Interviewer: What surface does the binder cover on this target, a predicted HicB-family nuclease of the RNase H fold from Hyphomicrobiales?

Designer: It covers a helical face and the neighbouring strands and loops, where acidic side chains surround nonpolar patches. All the structures and binding changes we discuss come from a computational model, not from observation.

Interviewer: The target sequence is: MTVTYTIHLRPEPEGGFTVLVPALPEVVSYGETREEAVEHGREAIQAVLEYYDAEGIARPEDVVPLVERVTVAA

The starting design, a 94-residue minibinder, is: NKERKERIKAARRLLKVYFRTILQLIGKFNPDAEEEVEEALEELEEEDADFEEIYEEAVELSDEYAKDHPSLEKILDHQEKSIEKVLDHLEALQ

This is the structural model for those sequences.
């Protein structure tokens, strides 16, 4: 039995990726590679969901953000 | 009771994940801190890990080594807030 949550991978200037989870804003993770970042994000999500279950907190629904590019005067 | 024990276990597991993230970021910023980070990670995996002591060490290392990397400093600051909430909750359960 599995659940799916969207993650956001942000490349960092010094390398690696920050992981943010739209449905779980308290979660942040990091990995040196895309693959490591995803794995660390998975681990963090799993731990938070187990904590929610133990505390009787309802698991949130996934949040899938829309991404847009806009151009502004410089 | 059993419910309280399961809540403590889940909170401790979550704290270990949060601390691992912050410690790994600190080690990324500063190779000179790598040994201190590894020692803290080893302490973190102990059954009787002292999360308050590990948190104090992590904050000190973060303050010293993250200031030159604004986006990563923001990540660490965010993680510390999450850690503080779970730590307070864990203390209330114990």
């Amino acid at each position: 039995m599995t659940v799916t949550y969207t993650i956001h991978l942000r490349p960092e200037p010094e390398g690696g990726f920050t992981v943010l989870v739209p449905a779980l804003p308290e979660v942040v993770s990091y990995g040196e590679t895309r693959e490591e970042a995803v794995e660390h994000g998975r681990e963090a999500i799993q731990a938070v969901l187990e904590y929610y279950d133990a505390e009787g907190i309802a698991r949130p629904e996934d949040v899938v953000p829309l991404v847009e590019r806009v151009t502004v005067a410089a | 009771n059993k419910e309280r024990k399961e809540r403590i276990k889940a909170a401790r597991r979550l704290l270990k994940v949060y601390f691992r993230t912050i410690l790994q970021l600190i080690g990324k910023f500063n190779p000179d801190a790598e040994e201190e980070v590894e020692e803290a990670l080893e302490e973190l995996e102990e059954e009787d890990a002292d999360f308050e002591e590990i948190y104090e060490e992590a904050v000190e290392l973060s303050d010293e080594y993250a200031k030159d990397h604004p986006s990563l400093e923001k990540i660490l600051d965010h993680q510390e807030k999450s850690i503080e909430k779970v730590l307070d909750h864990l203390e209330a359960l114990q």

How do they meet?

Designer: The binder's first helix lies along the target's Glu43, Ala47, Tyr51 and Glu55 and reaches Tyr30. Its fourth helix crosses the target's Thr18, Val28 and the loop around Glu26. The best design at any point is the parent sequence for the next variant.

Interviewer: The first variant has arginine in place of Glu6, isoleucine in place of Ala10, isoleucine in place of Leu25 and leucine in place of Ile75. How does it fare?

Designer: It is predicted to bind better and becomes the parent sequence. Ala10 meets only the target's Tyr51, whereas the larger isoleucine also reaches Glu50 and Ala54. Positions 25 and 75 keep their contacts with the target's Tyr30 and Thr18, position 6 still just grazes its Ala54, and the binder's Val86 now meets its Tyr51. Fuller nonpolar coverage around that tyrosine may help, but no edit can be credited alone.

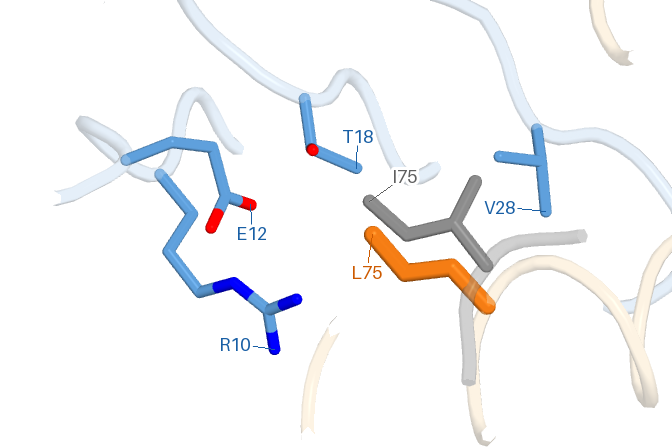
Leucine in place of Ile75 near the target's Glu12, Thr18 and Val28, with the old side chain gray, the new one orange and target residues blue. Each close-up shows one of several predicted models, with close polar atoms joined by dashes; the text counts only contacts that most of the models share.

Interviewer: What about glutamine in place of Arg7?

Designer: That is predicted to bind far worse. Arg7, in the first helix, lies against the target's Glu55 and forms a salt bridge with it. Glutamine instead makes a hydrogen bond to the backbone of the target's Ala54, which is apparently a poor trade for the charge pair.

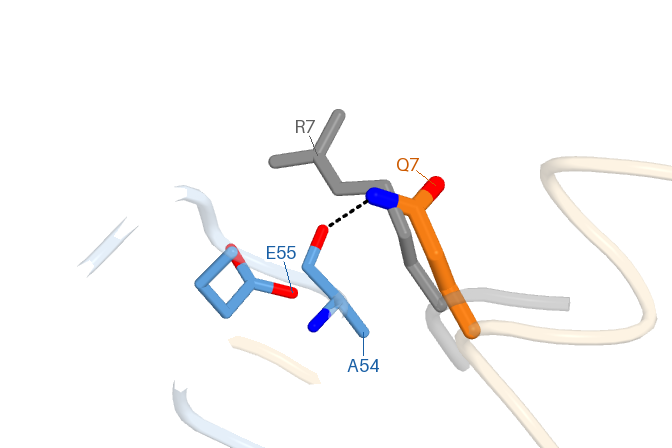
Glutamine in place of Arg7, with the target's Ala54 and Glu55.

Interviewer: And methionine in place of Lys28?

Designer: It comes out far behind in the prediction. Both side chains rest against the target's Tyr30 and Glu32, but only lysine forms a salt bridge with Glu32. Losing that bridge is the likely cost in this parent sequence.

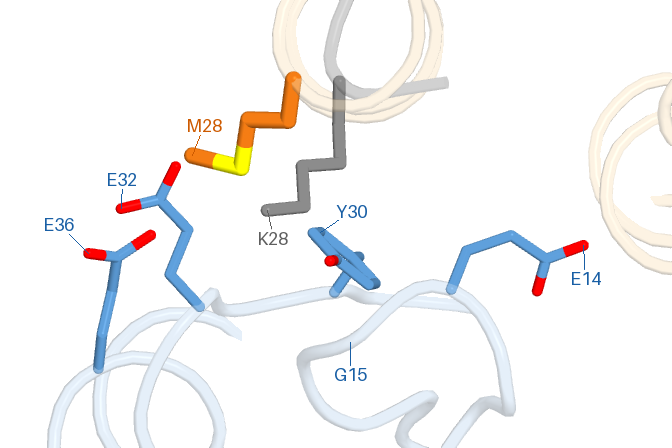
Methionine in place of Lys28, with target residues including Tyr30 and Glu32.

Interviewer: Next come aspartate in place of Glu3, phenylalanine in place of Tyr18, glycine in place of Leu75 and lysine in place of Leu93.

Designer: Together they are predicted to weaken binding. Phe18 keeps the target's Val48 and adds Glu26, and Lys93 gains a salt bridge to its Glu55, while Asp3 loses a faint contact with its Ala54. Gly75 gives up leucine's contact with the target's Thr18, and the fourth helix rearranges: His78 and Ser82 lose their hydrogen bonds to the target's backbone, although Gln79 gains one. Glycine leaves a gap and tends to destabilize helices, so it is a suspect, though not an isolated one.

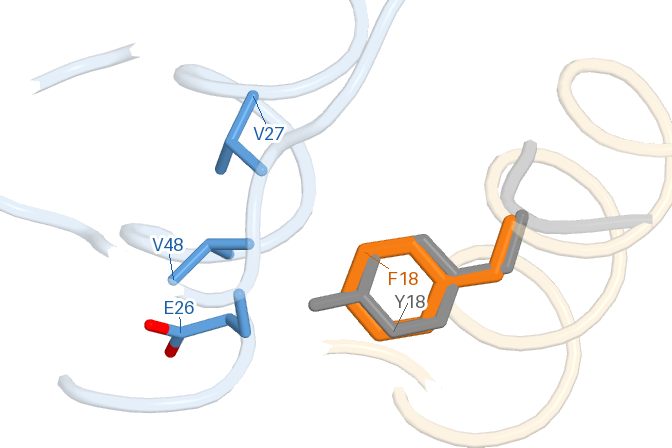
Phenylalanine in place of Tyr18, with the target's Glu26, Val27 and Val48.

Interviewer: How about arginine in place of Ala11, lysine in place of Arg20, tyrosine in place of Leu75 and glutamate in place of Ser82?

Designer: This variant is predicted to bind far worse, and the model cannot place it reliably. In the parent sequence, Ala11 sits against the target's Tyr51, Arg20 pairs with its Glu43, Leu75 touches its Thr18, and Ser82 bonds to the backbone of its Glu26. Larger residues could crowd these sites, and Glu82 could repel the target's Glu26, but those are guesses from chemistry.

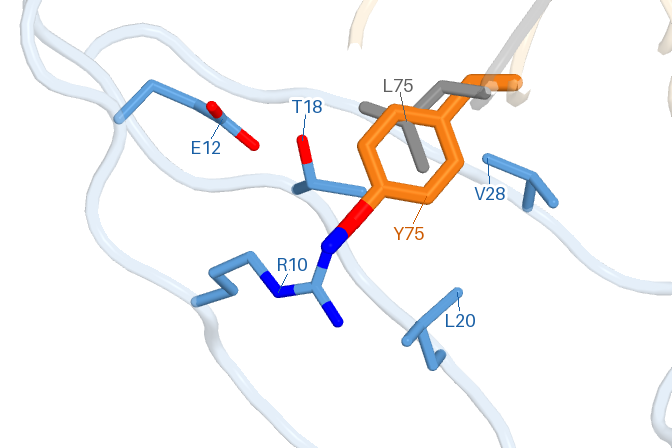
Tyrosine in place of Leu75, with target residues including Thr18, Leu20 and Val28.

Interviewer: What does glycine in place of Lys67 do?

Designer: Predicted binding stays about the same, and the edit is not kept. Neither residue at this third-helix position has a lasting target contact. The binder's nearby His69 gains one with the target's Glu14, to no evident benefit.

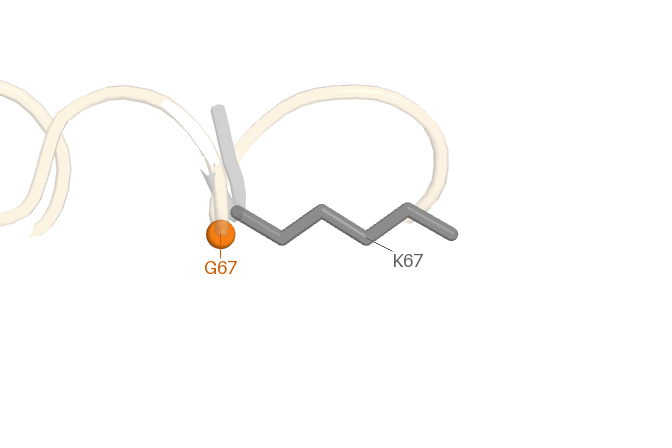
Glycine in place of Lys67, with no target residue close enough to draw.

Interviewer: And leucine in place of the binder's Tyr55?

Designer: It comes out ahead in the prediction and is carried forward. This position is also in the third helix and makes no steady target contact before or after. Elsewhere, the binder's Gln24 gains contact with the target's Tyr30 and a hydrogen bond to its Glu36, while Val86 slips away from its Tyr51. The edit may shift how the helices settle, but direct contacts do not explain the gain.

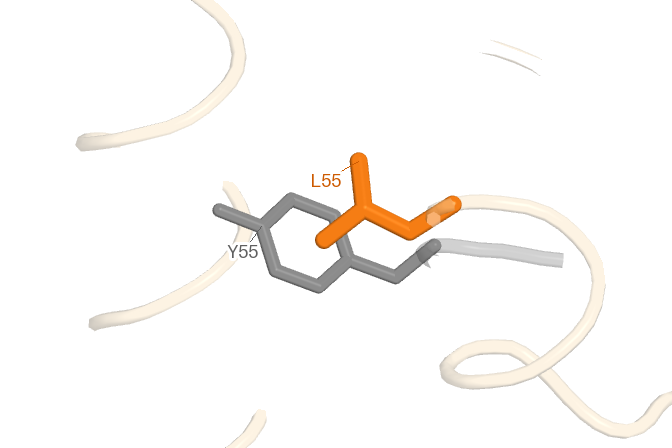
Leucine in place of the binder's Tyr55, with no target residue within drawing range.

Interviewer: Now take lysine in place of Arg7, leucine in place of Thr21, phenylalanine in place of Gln24 and tryptophan in place of Leu75.

Designer: The set is predicted to weaken binding greatly, leaving no trustworthy arrangement of the complex. In the parent sequence, Thr21 and Leu75 both touch the target's Val28, so enlarging both may overfill that area. Phenylalanine cannot make Gln24's hydrogen bond to the target's Glu36, and lysine keeps Arg7's charge with a shorter reach toward its Glu55. Their separate effects are unknown.

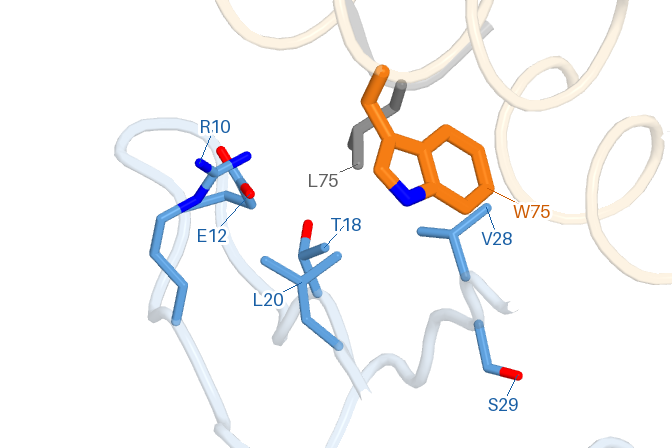
Tryptophan in place of Leu75, overlaid on the earlier design's pose near the target's Thr18, Val28 and Ser29.

Interviewer: What happens with glutamine in place of Arg7 in this parent sequence?

Designer: Again it is predicted to bind far worse. The salt bridge to the target's Glu55 gives way to the same backbone hydrogen bond at its Ala54, and Val86 regaining the target's Tyr51 does not compensate. The same result in two backgrounds strengthens the case for this charge pair.

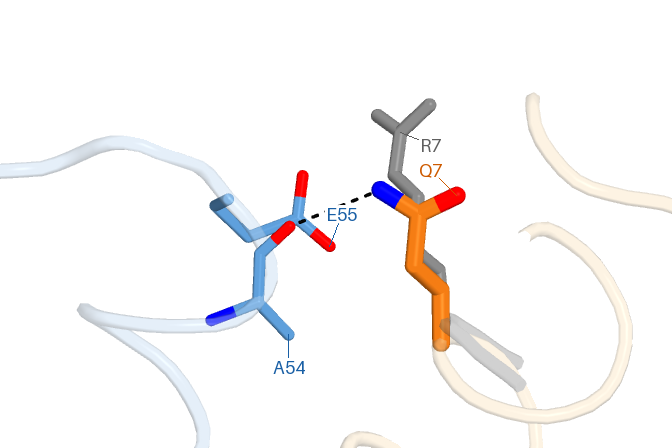
Glutamine in place of Arg7, beside the target's Ala54 and Glu55.

Interviewer: And serine in place of Ala92?

Designer: The prediction is essentially unchanged, so alanine stays. Near the end of the fourth helix, neither side chain engages the target, and the added hydroxyl finds no partner there.

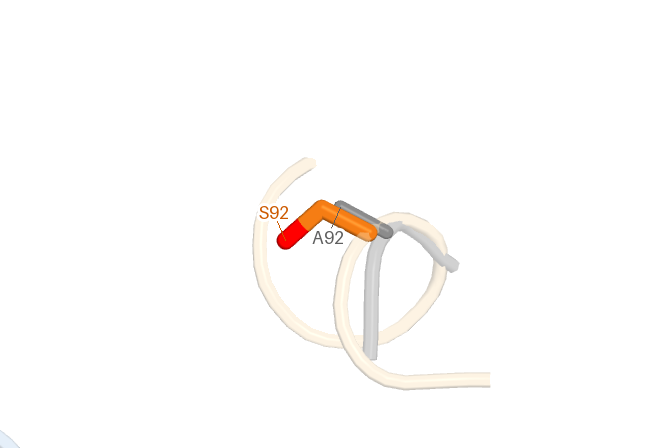
Serine in place of Ala92, with no target residue near enough to show.

Interviewer: How does tyrosine in place of Gln79 fare?

Designer: It comes out behind in the prediction. Tyrosine keeps glutamine's contact with the target's Val28 and adds hydrogen bonds to the backbone of Val28 and Ser29. However, the binder's Lys28 loses the target's Tyr30, and His78 loses its Glu26. Accommodating the ring may disturb more than its new bonds repay.

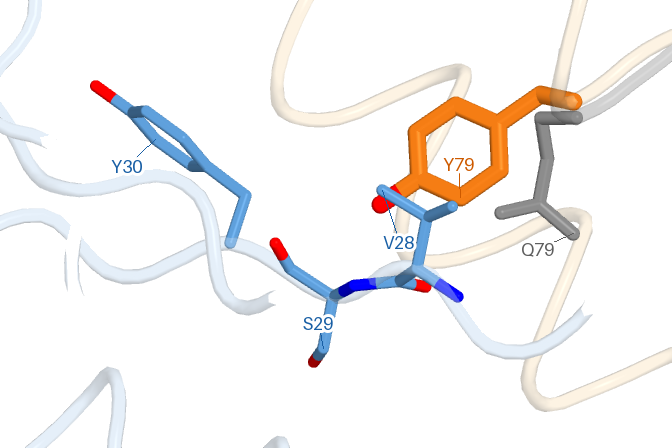
Tyrosine in place of Gln79, with the target's Val28, Ser29 and Tyr30.

Interviewer: Consider tyrosine in place of Arg7, glycine in place of Tyr18, lysine in place of Gln79 and glutamate in place of Lys85.

Designer: That variant is predicted to bind far worse, and its position on the target is uncertain. The edits remove the charge that pairs with the target's Glu55 and the ring that meets its Val48. They also put a charge where Gln79 touches its Val28 and an acid where Lys85 brushes its Glu26. Losing Arg7 fits the earlier results, but any of these could contribute.

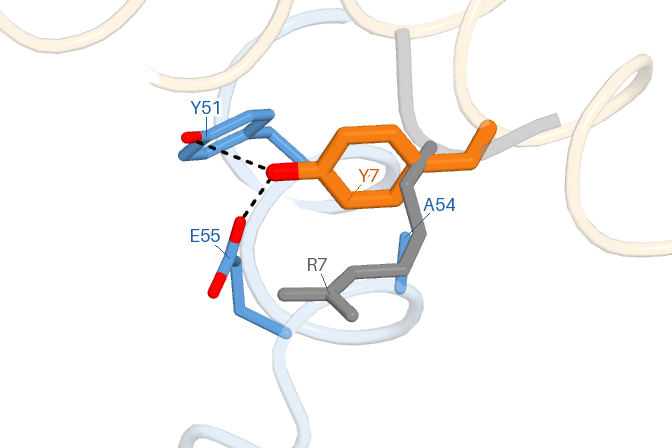
Tyrosine in place of Arg7, with the target's Tyr51, Ala54 and Glu55.

Interviewer: What about isoleucine in place of Val86?

Designer: It comes out about level in the prediction and is not adopted. Valine only skims the target's Tyr51, while the longer isoleucine settles against it. More contact at this spot seems to add little.

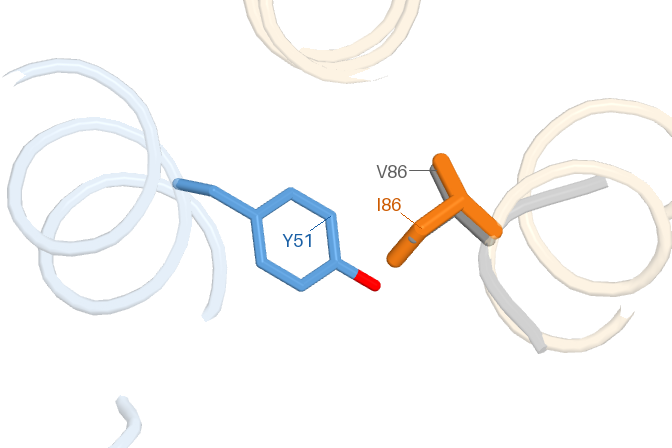
Isoleucine in place of Val86, with the target's Tyr51.

Interviewer: And methionine in place of Lys28, on the present parent sequence?

Designer: Here it is predicted to strengthen binding, and it is kept. In this background Lys28 touches the target's Tyr30 but has no salt bridge to its Glu32. Methionine preserves the ring contact with no bridge to sacrifice, which may explain the reversal. The interface also shifts: the binder's Arg20, Ser71 and Leu72 gain the target's His40, Pro13 and Glu14, respectively, while Tyr18, Thr21 and Ile25 lose its Val48, Ser29 and Tyr30.

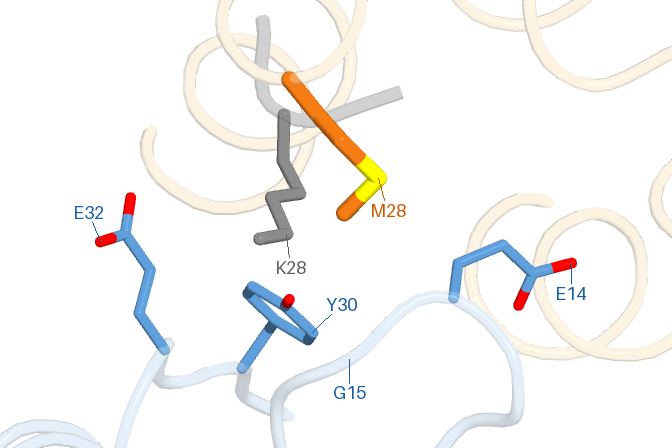
Methionine in place of Lys28, with the target's Glu14, Gly15, Tyr30 and Glu32.

Interviewer: What follows from glycine in place of Leu72?

Designer: The variant falls far behind in the prediction. Leu72, early in the fourth helix, lies against the target's Glu12 and Glu14, and glycine holds neither. The binder's Arg20 also loses the target's His40, and Gln24 loses its Tyr30 and Glu36, despite new contacts from Phe29 and Ser82. Leucine probably helps seat this whole end of the binder.

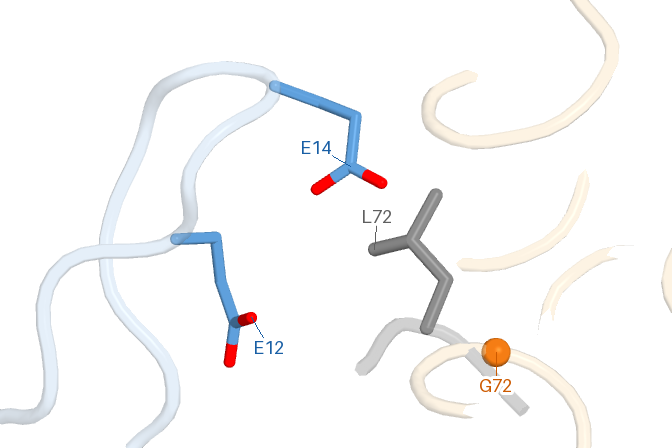
Glycine in place of Leu72, with the target's Glu12 and Glu14.

Interviewer: And asparagine in place of Arg6, leucine in place of Arg20, tyrosine in place of Gln24 and phenylalanine in place of Leu75?

Designer: They are predicted to weaken binding sharply, with no dependable placement. Arg6 is only marginally in contact, but leucine cannot reproduce Arg20's salt bridge to the target's Glu43. Tyrosine may disrupt Gln24's hydrogen bonds to the target's Glu36 and His40, and phenylalanine may crowd its Thr18 and Tyr30. The causes cannot be separated.

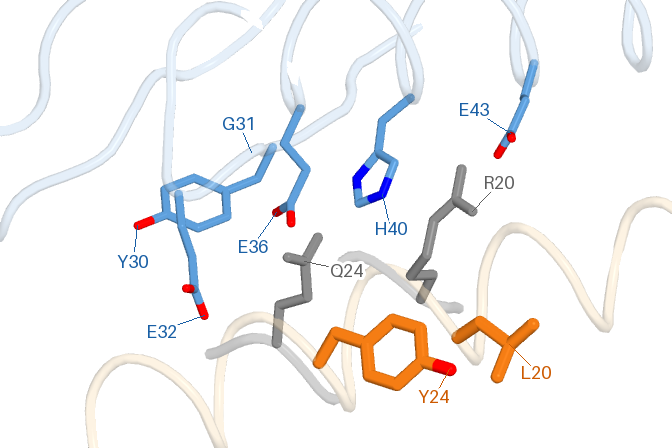
Tyrosine in place of Gln24 and leucine in place of Arg20, overlaid on the earlier design's pose near the target's Glu36, His40 and Glu43.

Interviewer: Which design is best overall?

Designer: The one carrying Arg6, Ile10, Ile25, Met28, Leu55 and Leu75. It is predicted to bind far better than the start, with a confidently modelled interface.

Its sequence is: NKERKRRIKIARRLLKVYFRTILQIIGMFNPDAEEEVEEALEELEEEDADFEEILEEAVELSDEYAKDHPSLEKLLDHQEKSIEKVLDHLEALQ

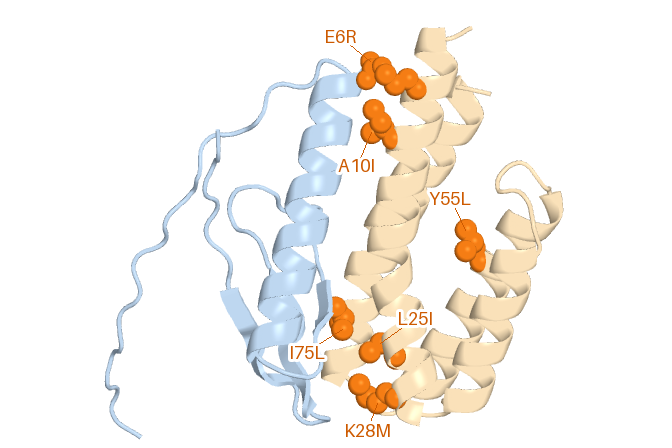
The final complex, with the target pale blue, the binder pale orange and side chains that differ from the start as orange spheres.

Interviewer: So what does this target want from a binder?

Designer: The predictions favor positive charges facing its acids, most clearly Arg7 opposite the target's Glu55. The binder's Arg13, Arg20 and Lys85 also pair with the target's Glu50, Glu43 and Glu26, though their individual worth is untested. Nonpolar Ile10, Ala11, Leu14 and Val17 cover the target's helix from Ala44 to Ala54, and Leu72 supports the end by its Glu12 and Glu14. Polar Gln24 bonds to the target's Glu36 and His40, as His78 and Ser82 do to its loop backbone. Beside the target's Tyr30, methionine is favored at binder position 28 when lysine there has no salt bridge.

The predictions argue against glutamine at binder position 7, glycine at 72 and tyrosine at 79. They also favor a medium aliphatic side chain at 75, with less certainty, since glycine and aromatic rings there appear only alongside other edits.